Q: The target is bacterial S-adenosylmethionine decarboxylase proenzyme: MAKKFLGIHVIAELHGCNPEILNNPELITQILLKAAKDAKVTVVDYITKKFEPQGVSAVVVISESHITIHTWPEIEYAALDFYTCGEEDPEKAVREIAKDLGTREMTIFKATRGNINKIKKILKQKRENGEDGKNETRAKQIQVLL

The starting minibinder is: GKILIVNGYIYEVPDDAKDEVIMMLRAYREILDMFERLKKETDSEKLKKHLEFLLNRVEVDFEEFLEENNIKVLN

Co-folded model of the target and the binder:
């Protein structure tokens, strides 16, 4: 199997979410677990914490990948990210979570991670250049991988 | 540039940065802080190792985001 990259990482800003849902750790957990089930990934473990005076943080571990969320009910905002170690794009699951939270506006940032061919190119360039003397060029190549 | 403080971290953001960039900066900072906090709160060594892996990965992503958007860390 010739895998071209290690994963896809989606980071989402969710605005106008339902503050009662955002402040409910049990609902947050169930929404993330449902999204993992619908995405047909296997949940290995999870942790959810409620904060004072409000807000929830949760991480769902999916083998070598994850779903995380942190919520600010007071401004109806949640930060969500979903990383997969496969070729399947987690964006559908992110949008499902956003819908379950009652999100009115969403901003998505998506990156492919660990592109095998780009990693090989970076390692070849590092060998040809001796070391890390060209930080800007190498940073841009790593940035593309991210 | 503008000065933005998020959870005690001080950033210099370009004057022409879009609101979306500023909101992504806040989101990244909160995700990183969450991983640090949850890593400390679990008794599971397996989960701690997973959280540490995830933290390091997101830190790399955040550093690239900062560089891509010309955001400086002042502290």
């Amino acid at each position: 199997m010739a895998k071209k990259f290690l994963g896809i990482h989606v980071i989402a800003e969710l605005h106008g979410c339902n503050p009662e849902i955002l402040n409910n750790p049990e609902l947050i957990t169930q929404i993330l677990l449902k999204a993992a089930k619908d995405a047909k990934v296997t949940v290995v473990d999870y942790i959810t914490k409620k904060f004072e005076p409000q807000g929830v943080s949760a991480v769902v571990v999916i083998s070598e990948s994850h779903i995380t969320i942190h919520t600010w009910p007071e401004i109806e905002y949640a930060a969500l990210d979903f990383y997969t170690c496969g070729e399947e794009d987690p964006e559908k699951a992110v949008r499902e979570i956003a819908k379950d939270l009652g999100t009115r506006e969403m901003t998505i940032f998506k990156a492919t991670r660990g592109n095998i061919n780009k990693i090989k190119k970076i390692l070849k360039q590092k060998r040809e250049n001796g070391e890390d003397g060209k930080n800007e060029t190498r940073a841009k190549q790593i940035q593309v991988l991210l | 540039g503008k000065i933005l403080i998020v959870n005690g971290y001080i950033y210099e953001v370009p004057d022409d940065a879009k609101d979306e960039v500023i909101m992504m900066l806040r989101a990244y900072r909160e995700i990183l802080d969450m991983f640090e906090r949850l890593k400390k709160e679990t008794d599971s060594e397996k989960l701690k190792k997973h959280l540490e892996f995830l933290l390091n990965r997101v830190e790399v992503d955040f550093e690239e985001f900062l560089e891509e958007n010309n955001i400086k860390v002042l502290n």

A: Every structure and binding outcome here is a computer prediction, not a measurement.

Q: Is binding lost with glutamine in place of the binder's Glu20 and phenylalanine in place of Val60?

A: No, predicted binding is gained, and this becomes the current lead. Neither old residue makes steady contact. Gln20 now rests on target Phe109, while Phe60 grazes target Arg138, Ile142 and Leu145. The pose shifts, and binder Phe53 and Arg57 meet target Val144 and Leu145. Either mutation could be responsible.

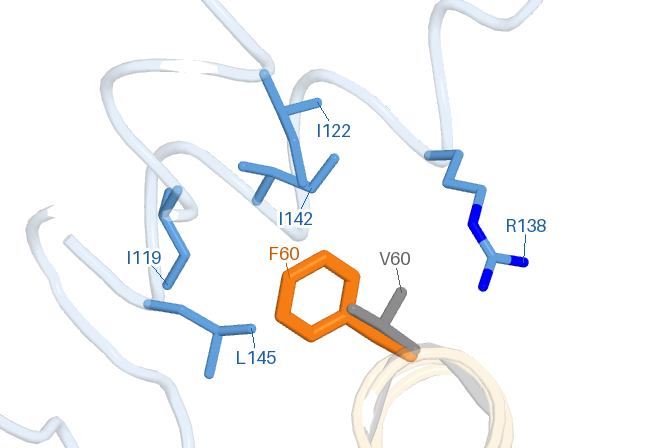
Phenylalanine (orange) in place of Val60 (gray), with target Arg138, Ile142 and Leu145 in blue. The close-ups each come from a single predicted structure, whose polar contacts are dashed; only those that persist from model to model count as bonds in the text.

Q: Good or bad for binding: asparagine in place of Met23, tryptophan in place of Met24, glutamine in place of Phe53 and isoleucine in place of Asp61?

A: Very bad, by prediction, with no reliable pose. In the current lead, both methionines lie against target Phe109, Phe53 meets target Val144, and Asp61 hydrogen-bonds to target Tyr83, which isoleucine's side chain cannot do.

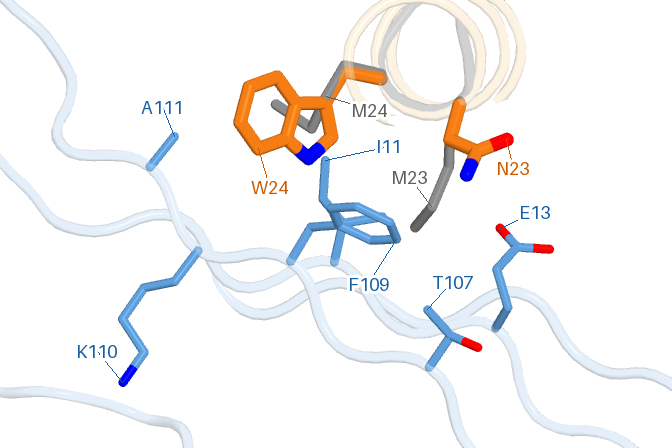
Tryptophan in place of Met24 and asparagine in place of Met23, near target Ile11, Glu13 and Phe109.

Q: True or false: methionine in place of Gln20 and phenylalanine in place of Leu54 make a weaker binder.

A: True, it is predicted to be far weaker, and its placement is uncertain. Leu54 nestles against target Val61, Ser65 and His66, where a ring may be too bulky, though replacing Gln20 could also matter.

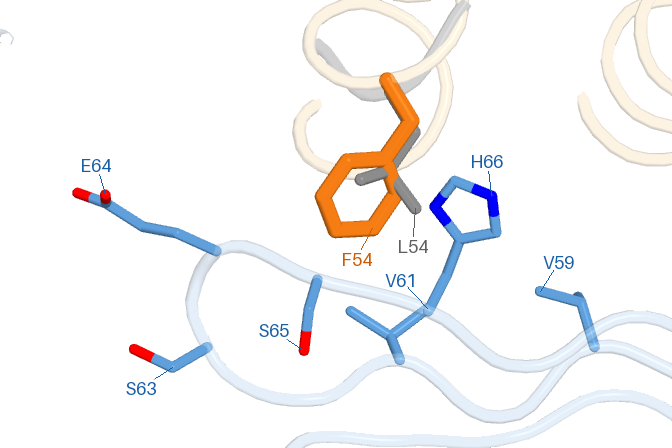
Phenylalanine in place of Leu54, near target Val61, Ser65 and His66.

Q: What happens to affinity with lysine in place of Phe35, asparagine in place of Leu47, and leucine in place of both Glu59 and Glu64?

A: Computed affinity drops sharply, leaving no trustworthy pose. Phe35 covers target Val59, His66 and Thr68, and Leu47 meets target Asp45 and Ile47, while the glutamates hardly engage. Burying a charge at position 35 is a plausible cost.

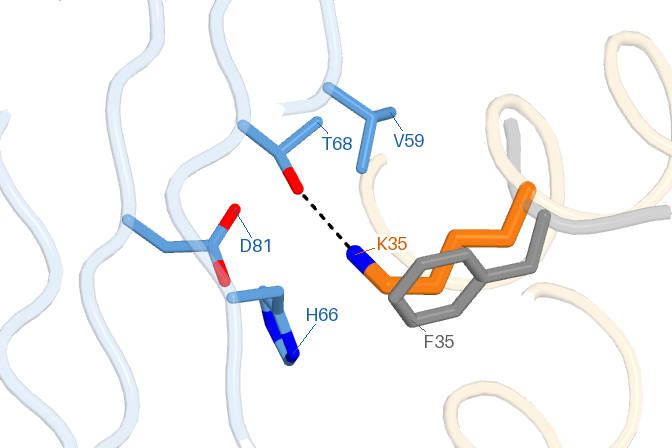
Lysine in place of Phe35, near target Val59, His66 and Thr68.

Q: Is a variant with tyrosine in place of Phe53, glutamine in place of Leu54 and asparagine in place of Arg57 worth pursuing?

A: No, it is modelled to bind much worse, without a dependable pose. Arg57 hydrogen-bonds to the backbone of target Glu64, which asparagine may be too short to reach. The other mutations make two hydrophobic contact residues more polar.

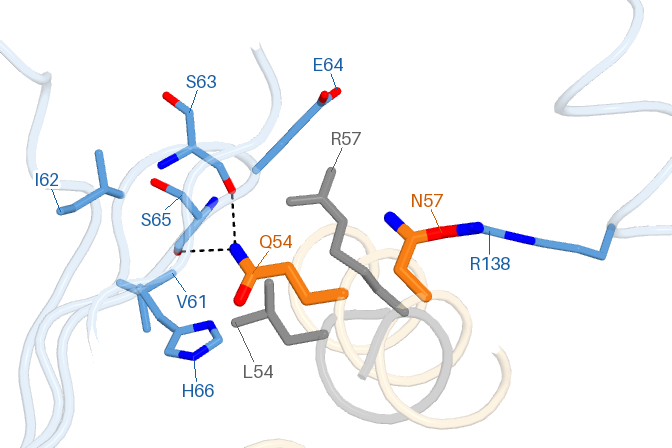
Glutamine in place of Leu54 and asparagine in place of Arg57, near target Val61, Glu64 and His66.

Q: Might glutamine in place of Leu38 and isoleucine in place of Phe60 give poorer binding?

A: Yes, far poorer binding is expected, and no clear pose emerges. Leu38 sits on target Ile47, Lys49, Ser57 and Val59, whereas Phe60 only brushes the target, so a polar residue at 38 seems the likelier cause.

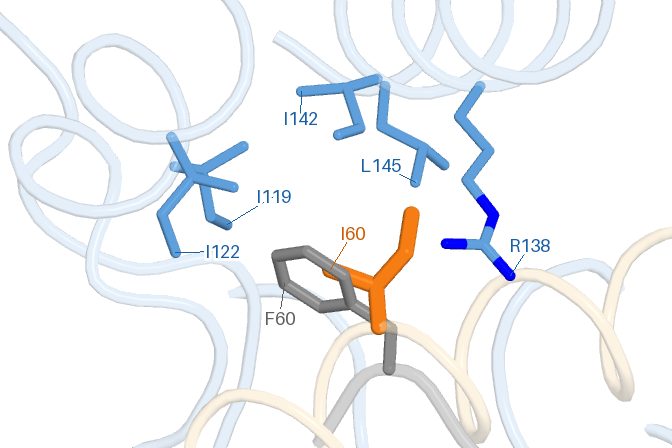
Isoleucine in place of Phe60, near target Arg138, Ile142 and Leu145.

Q: Is binding lost with phenylalanine in place of Tyr28 and lysine in place of Leu51?

A: Yes, predicted binding declines steeply, and the pose is unresolved. Phenylalanine lacks the hydroxyl for Tyr28's hydrogen bond to target Arg113, and lysine brings charge where Leu51 meets the target's hydrophobic Val59. Either could hurt.

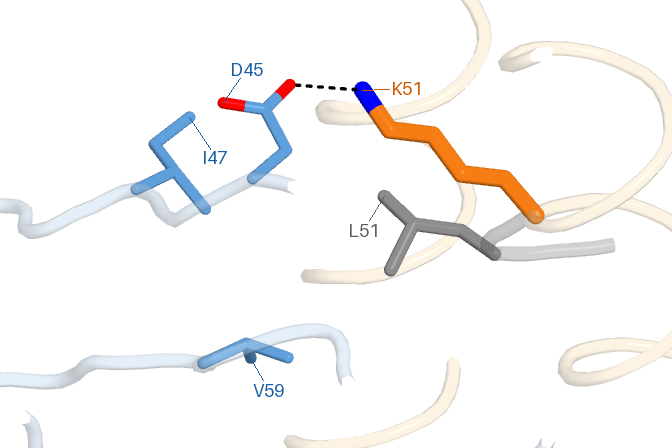
Lysine in place of Leu51, near target Ile47 and Val59.

Q: Good or bad for binding: tyrosine in place of Phe35, glutamine in place of Arg37, valine in place of Glu59 and histidine in place of Phe60?

A: Very bad in the prediction, which cannot place the binder reliably. Of these residues, only Phe35 is firmly seated, on target Val59, His66 and Thr68, where an added hydroxyl may not fit.

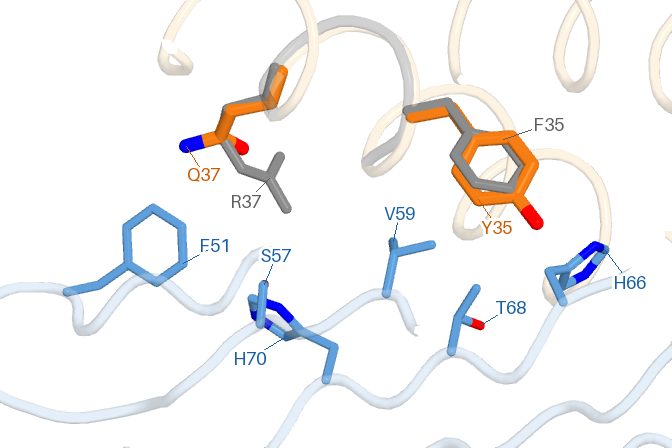
Tyrosine in place of Phe35 and glutamine in place of Arg37, near target Ser57, Val59 and His66.

Q: True or false: valine in place of Met23, tyrosine in place of Arg37, lysine in place of Arg57 and methionine in place of Val58 weaken binding.

A: False, predicted binding strengthens, making this the current lead. Arg37 and Val58 only skim the target, but Tyr37 lies against target Lys49 and Phe51, and Met58 reaches target His9 and Tyr83. Val23 keeps its predecessor's contacts, and Lys57 retains the bond to target Glu64's backbone. The added packing may outweigh binder Phe53 leaving target Val144, though no mutation is isolated.

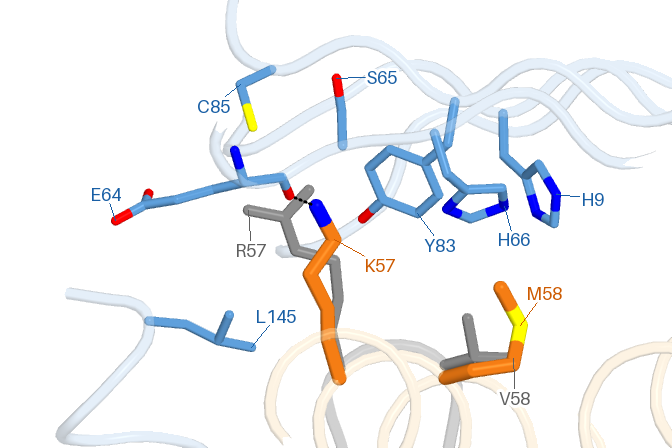
Lysine in place of Arg57 and methionine in place of Val58, near target His9, Glu64 and Tyr83.

Q: What do phenylalanine in place of Ile31 and asparagine in place of Glu41 do to affinity?

A: They greatly lower computed affinity, and no convincing pose remains. A ring may crowd the spot where Ile31 meets target Asp81, and neutral asparagine cannot keep Glu41's salt bridge to target Lys49.

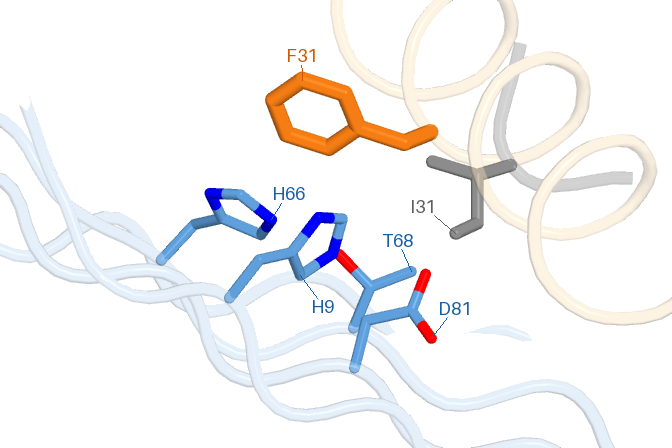
Phenylalanine in place of Ile31, near target His66, Thr68 and Asp81.

Q: Is a variant with glutamine in place of Met24 and leucine in place of Phe65 worth pursuing?

A: Yes, it is predicted to bind better and becomes the current lead. Met24's packing on target Phe109 gives way to Gln24's faint contact with target Ile11 and Ala111, while position 65 still grazes target Arg113. Binder Tyr28 gains target His9, but Val23 loses target Glu13 and Glu68 its salt bridge to target Arg113. These contacts do not readily explain the improvement.

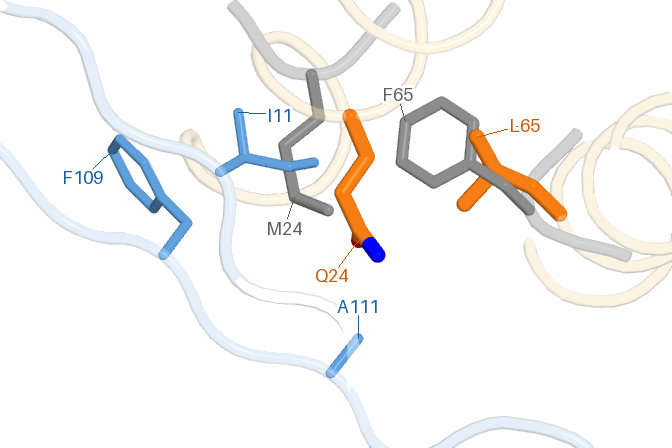
Glutamine in place of Met24 and leucine in place of Phe65, with target Ile11, Phe109 and Ala111.

Q: Might arginine in place of Leu38 and glutamate in place of Lys57 give poorer binding?

A: Yes, much poorer binding is expected, with no settled pose. Arginine puts charge where Leu38 covers target Ile47 and Val59, close to target Lys49. Glutamate cannot donate Lys57's hydrogen bond to the target backbone. Both are plausible penalties.

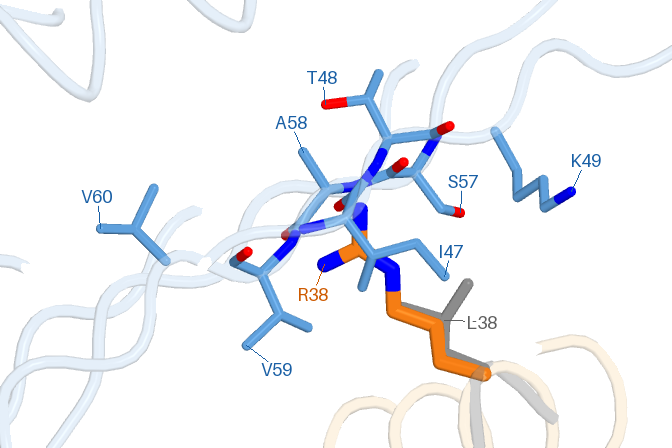
Arginine in place of Leu38, near target Ile47, Lys49 and Val59.

Q: Is binding lost with arginine in place of Leu47, phenylalanine in place of Leu51, glutamate in place of Asp61 and glutamine in place of Glu64?

A: Yes, modelled binding falls heavily. Arg47 adds a salt bridge to target Asp45, and Phe51 meets target Ile47 instead of brushing Val59. However, binder positions 61 and 64 lose their salt bridges to target Arg113, and 64 another to target Lys118, which may outweigh those additions.

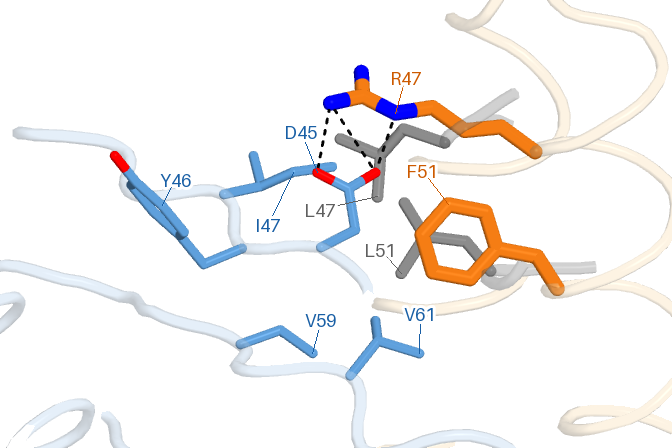
Arginine in place of Leu47 and phenylalanine in place of Leu51, near target Asp45, Ile47 and Val59.

Q: Good or bad for binding: leucine in place of both Lys57 and Glu64 on the binder?

A: Bad, as predicted here. The leucines find target Leu145 and Ile122, but give up the hydrogen bond to the target's own Glu64 and the salt bridges to its Arg113 and Lys118. Hydrophobic packing apparently does not repay those polar interactions.

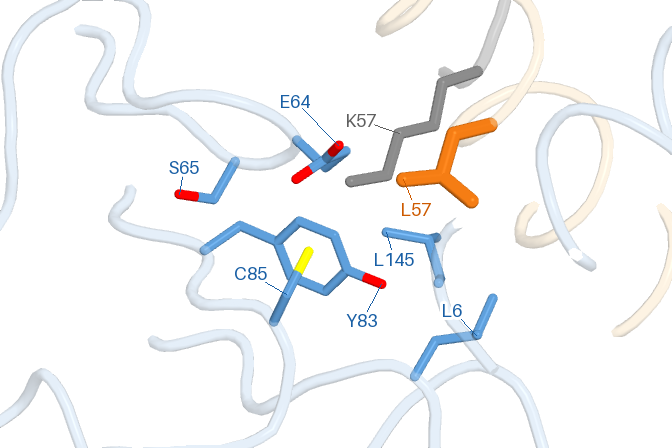
Leucine in place of Lys57, near target Glu64, Tyr83 and Leu145.

Q: True or false: serine in place of Lys18, with isoleucine in place of both Met58 and Phe60, makes a weaker binder.

A: True, far weaker by prediction. Ile58 meets target His66 instead of His9, perhaps lacking methionine's reach, and binder Met34 gains target Ser57. Positions 18 and 60 have no lasting contact before or after, so the size of the loss is unexplained.

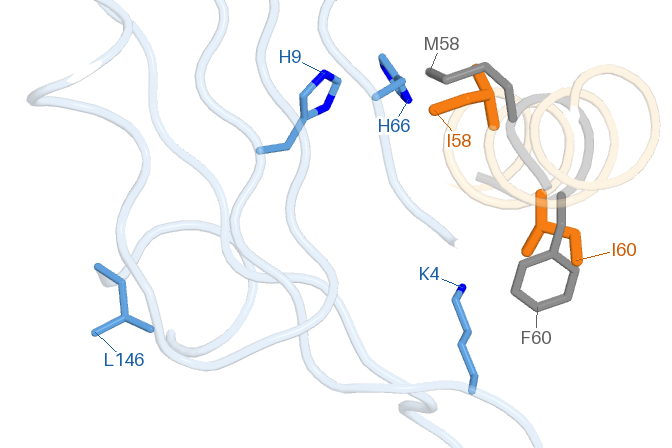
Isoleucine in place of both Met58 and Phe60, with target His9, His66 and Leu146.

Q: What do glutamate in place of Asp19, histidine in place of Glu30 and isoleucine in place of Leu66 do to affinity?

A: They raise predicted affinity, and this becomes the current lead. None of the old residues steadily engages the target. Now Glu19 reaches target Phe109 and His30 lies against target His70 and Trp72, while Ile66 stays out of contact. Binder Phe53 also gains target Val144, and Lys57 and Phe60 gain target Leu145. The broader interface probably helps.

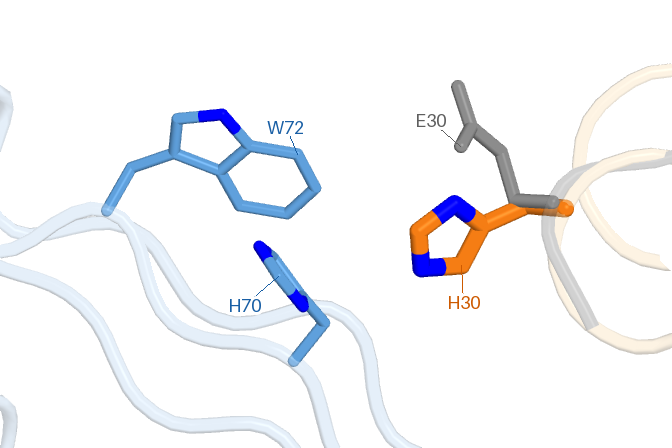
Histidine in place of Glu30, beside target His70 and Trp72.

Q: Is a variant with lysine in place of Ile5 and leucine in place of both Met34 and His50 worth pursuing?

A: Not for binding; the prediction is about the same, so the current lead stays. Lys5, like Ile5, makes no steady contact, and Leu50 keeps target Val44 and Val61. Leu34 keeps target Val59 and Thr68 but drops Ser57, and binder His30 leaves target His70. Most packing survives, which may explain the tie.

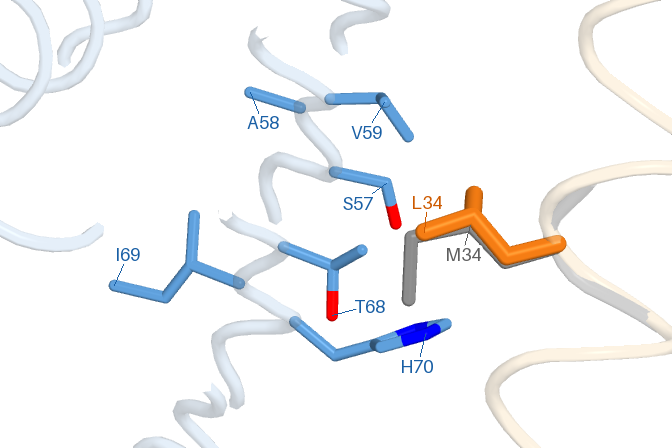
Leucine in place of Met34, near target Ser57, Val59 and Thr68.

Q: Might leucine in place of Met34, paired with glutamate in place of Asn56, give poorer binding?

A: Yes, poorer binding is expected. Leu34 trades target Ser57 for His70, which binder His30 loses. Position 56 stops brushing target Leu145, and binder Phe53 and Lys57 leave target Val144 and Leu145. Since Leu34 is tolerated in the previous trial, Glu56 is the likelier cause, although the other mutations there could mask a cost.

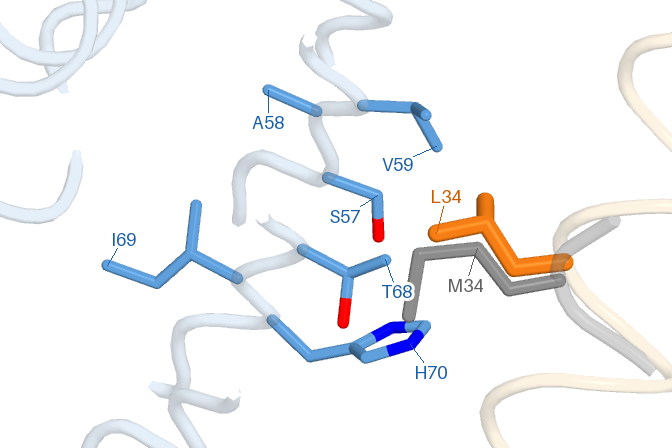
Leucine in place of Met34, near target Val59, Thr68 and His70.

Q: Is binding lost with glutamine in place of Glu41, isoleucine in place of Leu65 and lysine in place of Glu68?

A: Yes, predicted binding declines sharply. Gln41 touches target Lys49 without the former salt bridge, Lys68 forfeits the bridge to target Lys118, and position 65 no longer grazes target Arg113. Among other shifts, binder Gln20 loses its hydrogen bond to target Lys110's backbone. Removing two acids that face lysines probably contributes.

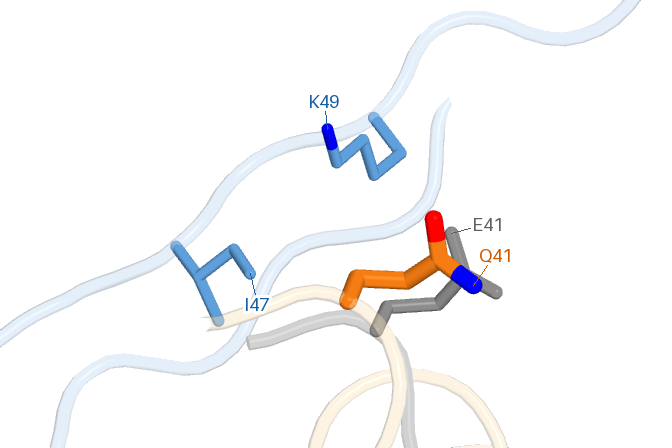
Glutamine in place of Glu41, near target Ile47 and Lys49.

Q: Which design is best overall?

A: The current lead, predicted to bind far better than the start, with a confidently modelled interface. It carries forward Glu19, Gln20, Val23, Gln24, His30, Tyr37, Lys57, Met58, Phe60, Leu65 and Ile66.

Its sequence is: GKILIVNGYIYEVPDDAKEQVIVQLRAYRHILDMFEYLKKETDSEKLKKHLEFLLNKMEFDFEELIEENNIKVLN

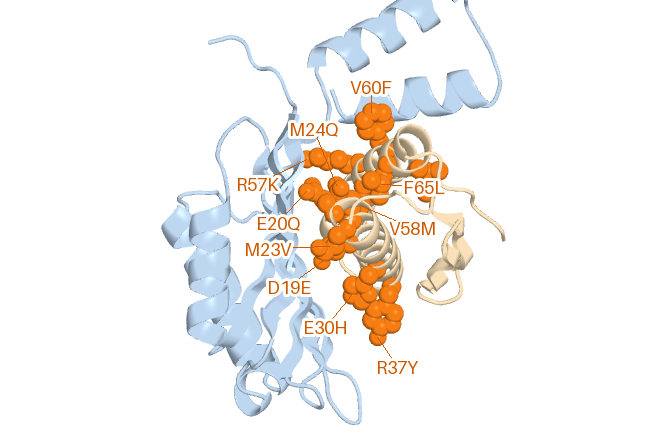
The final complex, with the target pale blue, the binder pale orange and its mutated side chains as orange spheres.

Q: What does this target want from a binder?

A: The predictions favor two helices laying hydrophobic side chains across the target's strands. Binder Ile31, Met34, Phe35, Leu38, Leu47 and Leu54 form that core, around target Ile47, Val59, Val61, His66 and Thr68. Around it, they favor rings at binder 30 and 37, facing target Trp72 and Phe51, phenylalanine at 60 near target Leu145, and a flexible methionine at 58 reaching target His9. Binder positions 19, 20 and 23 cover target Phe109.

They also favor a long hydrogen-bond donor at binder 57 for the backbone of target Glu64, and acids at binder 41, 61, 64 and 68 to pair with target Lys49, Arg113 and Lys118. They disfavor removing those acids, or adding charge, polarity or bulk to the core. Because every trial combines mutations, each single-position preference remains an inference.